Student: A methionine on one of the target's helices sits amid several binder side chains. What are the two proteins?

The target is a stress-response A/B barrel domain-containing protein: MVHHVVLFKLKPEVTPARIEEMMMNTRMQLLKIPEVLSIKCGKRIDPELPWPFFIAIDFESMDKFEIFREDPIQVKFMEEVIKPNTADSLSLDFEMDPGKDVRFS

The starting binder is: QVQLQESGGGLVQAGGSLRLSCAASAAIPSSVYMGWYRQAPGKERAAAAAASGGGSTWAADSVKGRFTISRDNAKNTVYLQMNSLKPEDTAVYYCAAIEDGGRSRRYWGQGTQVTVSS

Predicted starting complex, target first:
Amino acid sequence: MVHHVVLFKLKPEVTPARIEEMMMNTRMQLLKIPEVLSIKCGKRIDPELPWPFFIAIDFESMDKFEIFREDPIQVKFMEEVIKPNTADSLSLDFEMDPGKDVRFS
Amino acid sequence: QVQLQESGGGLVQAGGSLRLSCAASAAIPSSVYMGWYRQAPGKERAAAAAASGGGSTWAADSVKGRFTISRDNAKNTVYLQMNSLKPEDTAVYYCAAIEDGGRSRRYWGQGTQVTVSS
Repeated sequence: MVHHVVLFKLKPEVTPARIEEMMMNTRMQLLKIPEVLSIKCGKRIDPELPWPFFIAIDFESMDKFEIFREDPIQVKFMEEVIKPNTADSLSLDFEMDPGKDVRFS
Repeated sequence: QVQLQESGGGLVQAGGSLRLSCAASAAIPSSVYMGWYRQAPGKERAAAAAASGGGSTWAADSVKGRFTISRDNAKNTVYLQMNSLKPEDTAVYYCAAIEDGGRSRRYWGQGTQVTVSS
């Protein structure tokens, strides 16, 4: 399983409210893509620190990630949501630990 | 498994208003987004608006300023106030719950038809 993590620096005009909108938009758009297993988004707890925003997406494999990268929904999301609001990004791909999930009931 | 039921659709003249409602069969956790998608004839469903349990909202650019989403947690209901309606807003509107657990999940309502005449 592949864990795709992107950290973002945001443009100066992006407010905390805009970050919340970006988080909702991310899920509303990208969960339409079949290859996406899960999405997490978050704001940095201390907003004064670098990298105030992240998106993390799980894929079954690197092949599934490549299909996602070319999906028209993802391409449009990058052009309309990410690029207008971000100044920089750091993309990291990790092989996830195959350990057991722990769930509360 | 949450069941969602939309209501409030209908025929309206361009420039008019409608308010859609979506009732959930159970309390929706604050971690779950509630939202609206719409599907015009021959098109895929498109995201229109969303609300978090914490009161944050989002709307697609095509409806921003005209559509307002709100959430009444006590009634397990989400509303979509649609103002300044245009013929291109004609679609089936689906309520959705967006859950993230071990795998991200979406739940859909049955849909309600909105038709905007010129």

Tutor: The binder is a nanobody, numbered sequentially along its chain, and that methionine is the barrel protein's Met28, touched by binder Tyr37, Ala47, Ala50, Trp58 and Ile98. All structures and binding changes here are computed, not measured in a lab.

Student: Briefly, what does changing the binder's CDR1 tyrosine 33 to asparagine do to binding?

Tutor: It greatly impairs predicted binding. Tyr33 rests against target Met24 and Arg27, and the mutant has no reliable placement. Asparagine is probably too small and polar to replace the ring.

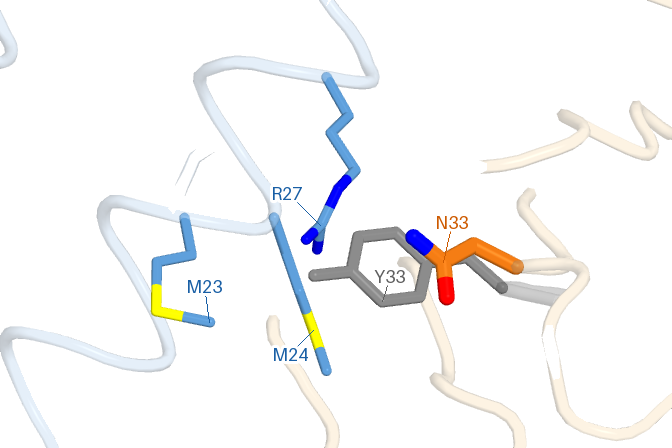
Tyrosine 33 to asparagine, with the old side chain gray, the new one orange, and target Met23, Met24 and Arg27 blue. Each close-up shows one of several predicted models, with close polar atoms joined by dashes; the text goes by what most predictions agree on, which may be fewer bonds.

Student: Does the serine 52 to leucine mutant retain less affinity than the parent sequence?

Tutor: Yes, far less is predicted. Ser52, in CDR2, only grazes target Met24. Leucine may not fit there, but the modelled complex is too uncertain to show why.

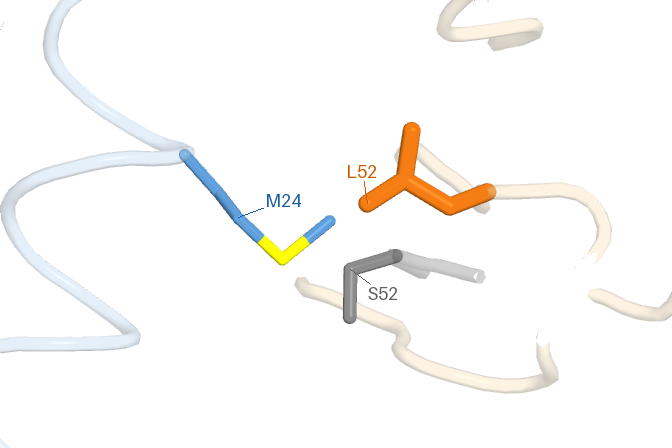
Serine 52 to leucine, beside target Met24.

Student: Arginine 106 to isoleucine, in CDR3: keep or toss?

Tutor: Keep; predicted binding improves greatly, and this becomes the parent sequence. Arg106 touches target Leu31 and Lys32 and hydrogen-bonds to the Leu31 backbone. Isoleucine holds only the packing against Leu31, while binder Ser104 gains contact with target Ser38. A hydrophobic side chain plausibly suits the leucine, and it removes a positive charge beside the lysine.

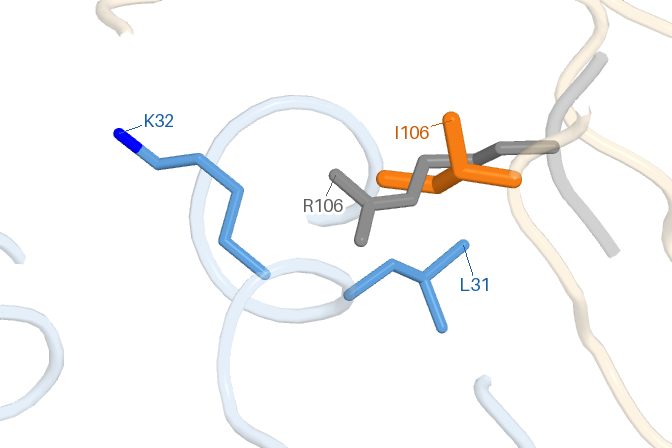
Arginine 106 to isoleucine, beside target Leu31 and Lys32.

Student: How do tyrosine 33 to arginine and arginine 103 to glycine together affect binding?

Tutor: They impair it severely in the prediction. Arg33 still reaches target Met24 and Arg27, but puts its positive charge close to that of Arg27. Position 103, in CDR3, skims target Leu37 and Ser38 either way. Repulsion is a likely cost, though the substitutions aren't separated.

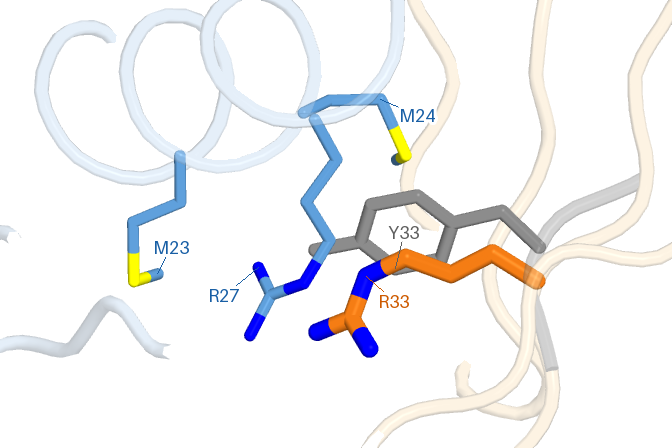
Tyrosine 33 to arginine, with target Met23, Met24 and Arg27.

Student: Does isoleucine 106 to valine leave less affinity than the parent sequence has?

Tutor: Yes, computed affinity falls. Both residues touch target Leu31, but valine is one carbon smaller and may cover it less fully.

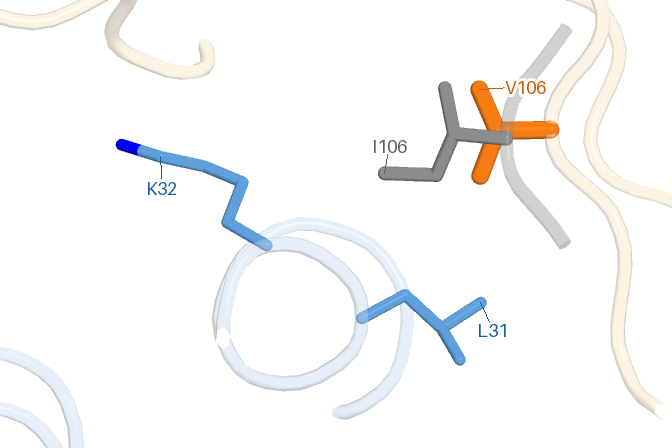
Isoleucine 106 to valine, beside target Leu31 and Lys32.

Student: Serine 52 to isoleucine with isoleucine 106 to phenylalanine: keep or toss?

Tutor: Toss; modelled binding is far worse. In the parent sequence, Ser52 brushes target Met24 and Ile106 meets target Leu31, whereas the mutant cannot be placed with confidence. Extra bulk at either position could be responsible.

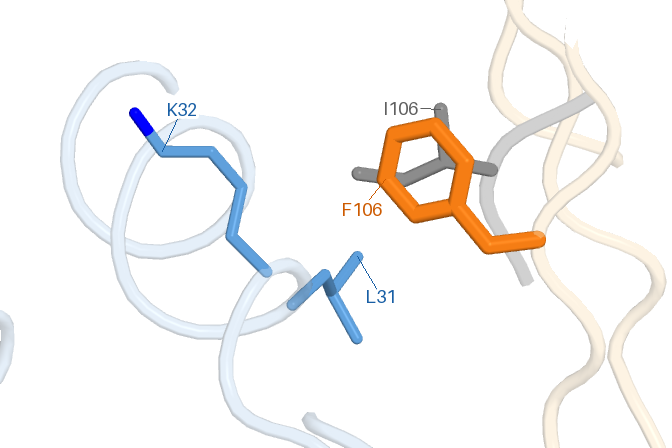
Isoleucine 106 to phenylalanine, beside target Leu31 and Lys32.

Student: Briefly, glutamate 99 to glycine plus glycine 102 to phenylalanine, both in CDR3?

Tutor: They improve predicted binding, and both join the parent sequence. Glu99 hardly meets target Arg27, whereas Gly99 hydrogen-bonds to it through the backbone, as binder Ser31 and Ile98 now do too. Binder Asp100 stops resting against that arginine. Position 102 goes from grazing target Ser38 to laying a ring against target Met1. Glycine may let the loop settle while phenylalanine adds nonpolar contact, but neither earns the credit alone.

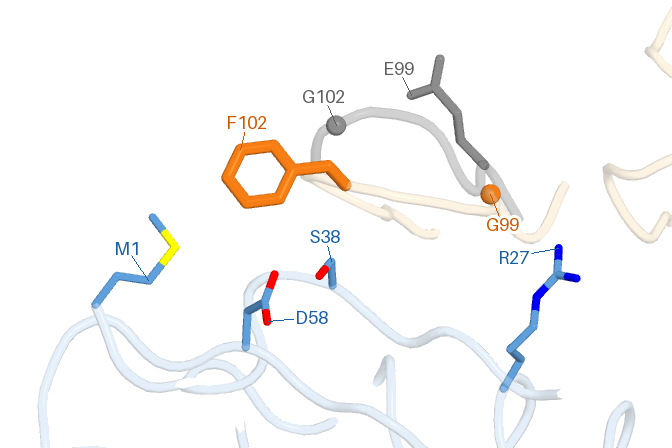
Glycine 102 to phenylalanine and glutamate 99 to glycine, with target Met1, Arg27, Ser38 and Asp58.

Student: Does the tyrosine 33 to leucine mutant hold less affinity?

Tutor: Yes, less is expected. Leucine still lies against target Met24 and Arg27, but lacks the hydrogen bond Tyr33 now makes to Arg27. Hydrophobic contact seems to replace only part of what tyrosine offers.

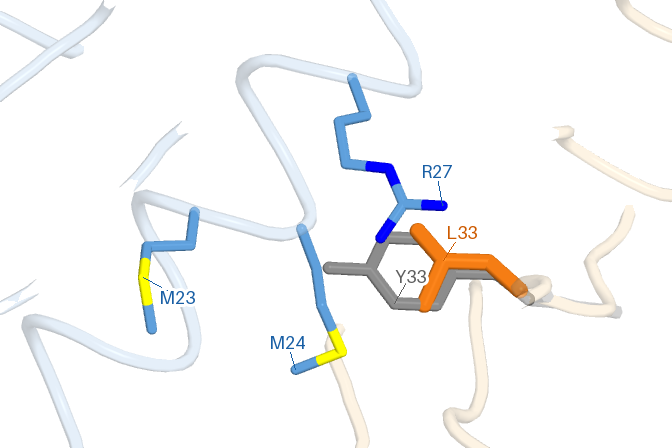
Tyrosine 33 to leucine, with target Met23, Met24 and Arg27.

Student: Tyrosine 33 to threonine: keep or toss?

Tutor: Toss; predicted binding worsens sharply. Threonine touches target Met24 but appears too short to reach Arg27, which also loses its hydrogen bond to the backbone of binder Ser31.

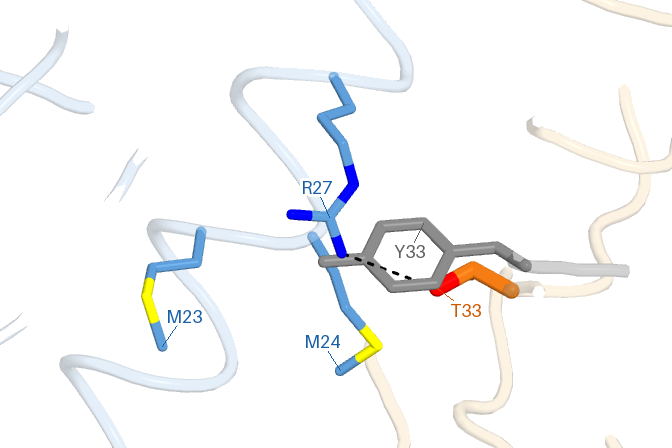
Tyrosine 33 to threonine, with target Met23, Met24 and Arg27.

Student: What do tyrosine 33 to serine and glycine 99 to phenylalanine do to binding?

Tutor: They impair it greatly, as modelled. Ser33 scarcely reaches target Met24 and Arg27, and Phe99 only brushes target Leu31. Binder positions 31, 33, 98 and 99 all lose their hydrogen bonds to Arg27. Binder Asp100 regains a salt bridge to it, apparently too little compensation. Either substitution could be at fault.

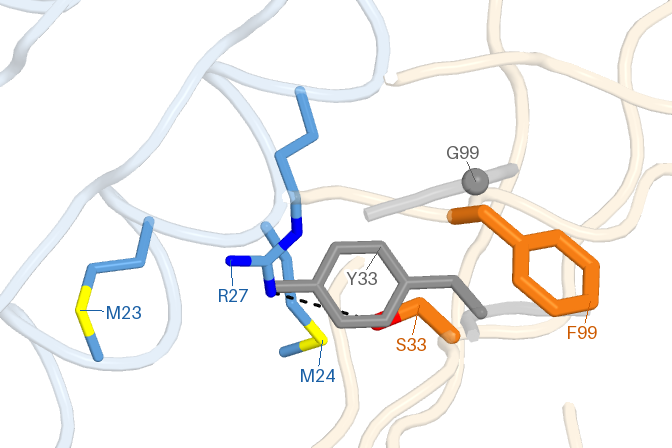
Tyrosine 33 to serine and glycine 99 to phenylalanine, with target Met23, Met24 and Arg27.

Student: Does alanine 50 to proline, in CDR2, cost affinity?

Tutor: Yes, the predicted loss is large. Ala50 sits against target Met28, and the mutant finds no dependable binding arrangement. Proline lacks a backbone amide hydrogen and may distort the strand there.

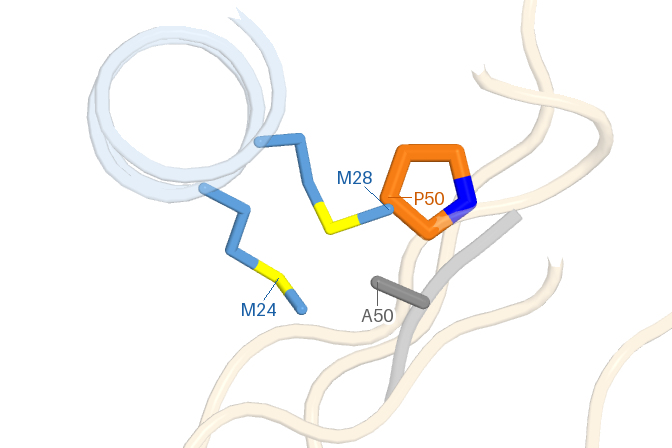
Alanine 50 to proline, laid onto the earlier design's pose, with target Met24 and Met28.

Student: Serine 56 to leucine in CDR2, with isoleucine 98 to glutamate in CDR3: keep or toss?

Tutor: Toss; computed binding is far worse. In the parent sequence, Ser56 hydrogen-bonds to target Glu20, and Ile98 lies against target Arg27 and Met28. The mutant's contacts are uncertain, but losing the hydroxyl or putting a charge beside methionine could each hurt.

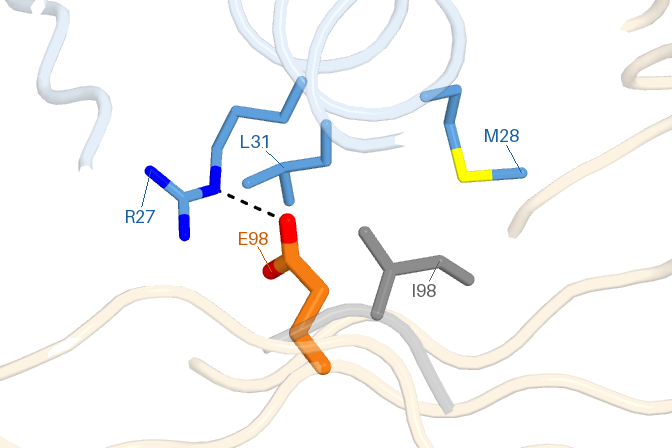
Isoleucine 98 to glutamate, with target Arg27, Met28 and Leu31.

Student: Briefly, threonine 57 to lysine and binding?

Tutor: Essentially no predicted effect, so the parent sequence stays. Either residue at this CDR2 position only skirts target Glu21 and Met24, and lysine forms no salt bridge with the glutamate.

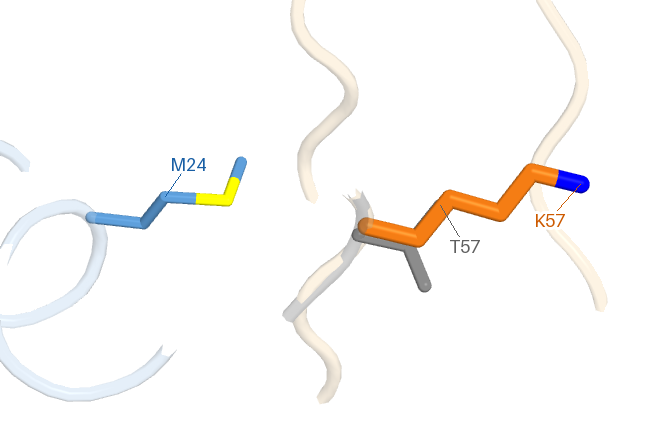
Threonine 57 to lysine, near target Met24.

Student: Does tyrosine 33 to phenylalanine with serine 52 to asparagine retain less affinity?

Tutor: Yes, modelled affinity drops. Phe33 keeps contact with target Met24 and Arg27 but loses the hydrogen bond to Arg27, while Asn52, like serine, hardly meets Met24. The missing hydroxyl may matter, though asparagine could contribute.

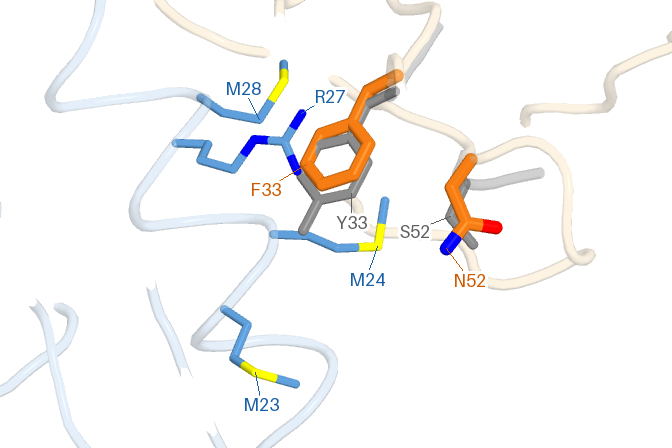
Tyrosine 33 to phenylalanine and serine 52 to asparagine, with target Met23, Met24, Arg27 and Met28.

Student: Arginine 103 to proline: keep or toss?

Tutor: Keep; predicted binding improves, and proline enters the parent sequence. Position 103 gives up a hydrogen bond between its backbone and that of target Leu37, and binder Tyr33 and Gly99 lose theirs to target Arg27. In exchange, binder Asp100 touches Arg27 and makes a backbone hydrogen bond to target Lys40, while binder Phe102 reaches Leu37. Proline may stiffen CDR3 in a shape that fits better overall.

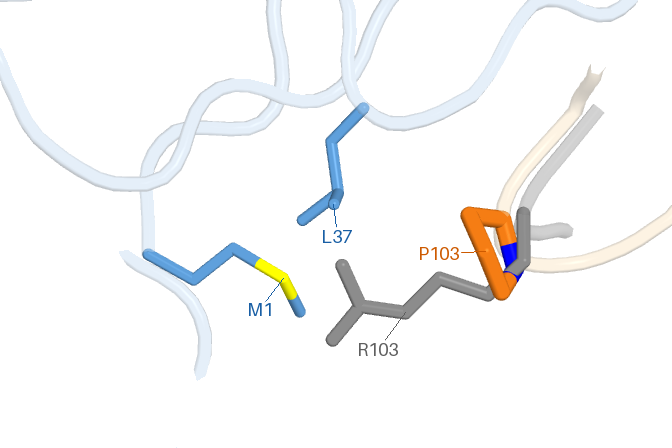
Arginine 103 to proline, with target Met1 and Leu37.

Student: And serine 31 to lysine, in CDR1: what happens to binding?

Tutor: It is predicted to stay about the same, so serine remains. Lys31 has no stable target contact. The backbones of binder residues 31 and 98 lose their hydrogen bonds to target Arg27, and Asp100 loses its contact there, but binder Gly99 regains its bond, perhaps offsetting this.

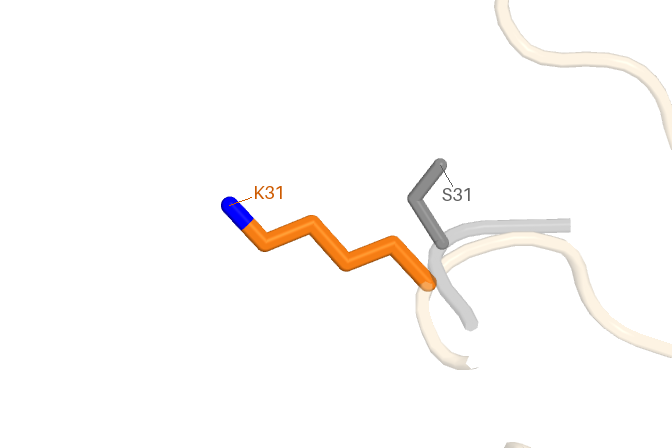
Serine 31 to lysine, with no target residue close enough to be drawn.

Student: Which design comes out best overall?

Tutor: The one combining arginine 106 to isoleucine, glutamate 99 to glycine, glycine 102 to phenylalanine and arginine 103 to proline. Its predicted binding is far better than the start's, with a confidently modelled interface.

Its sequence is: QVQLQESGGGLVQAGGSLRLSCAASAAIPSSVYMGWYRQAPGKERAAAAAASGGGSTWAADSVKGRFTISRDNAKNTVYLQMNSLKPEDTAVYYCAAIGDGFPSRIYWGQGTQVTVSS

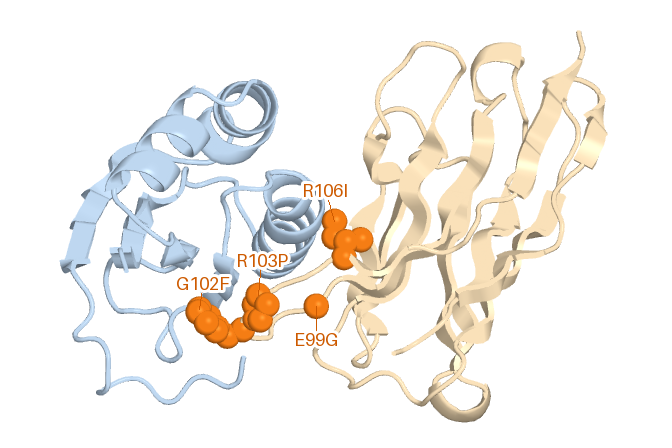
The whole final complex, with the target pale blue, the binder pale orange, and side chains that differ from the start as orange spheres.

Student: So what does this target want from a binder?

Tutor: The predictions favor nonpolar and aromatic cover for the target helix bearing Met24, Met28 and Leu31. Binder Tyr33 and Trp58 cover the first, Tyr37, Ala47, Ala50 and Ile98 surround the second, and Ile106 suits the third better than valine or arginine does. Every mutant replacing Tyr33 fares worse.

They also favor binder backbone hydrogen bonds to target Arg27, Lys32 and Lys40, and a CDR3 containing Gly99 and Pro103. That loop sets Phe102 against target Met1, Leu37, Ser38 and Asp58, and hydrogen-bonds Ser104 to the target's strand.

On the binder, they argue against small polar residues at 33, leucine at 52 and proline at 50. Less certainly, because the evidence comes from paired substitutions, they disfavor a positive charge at 33 and a negative one at 98.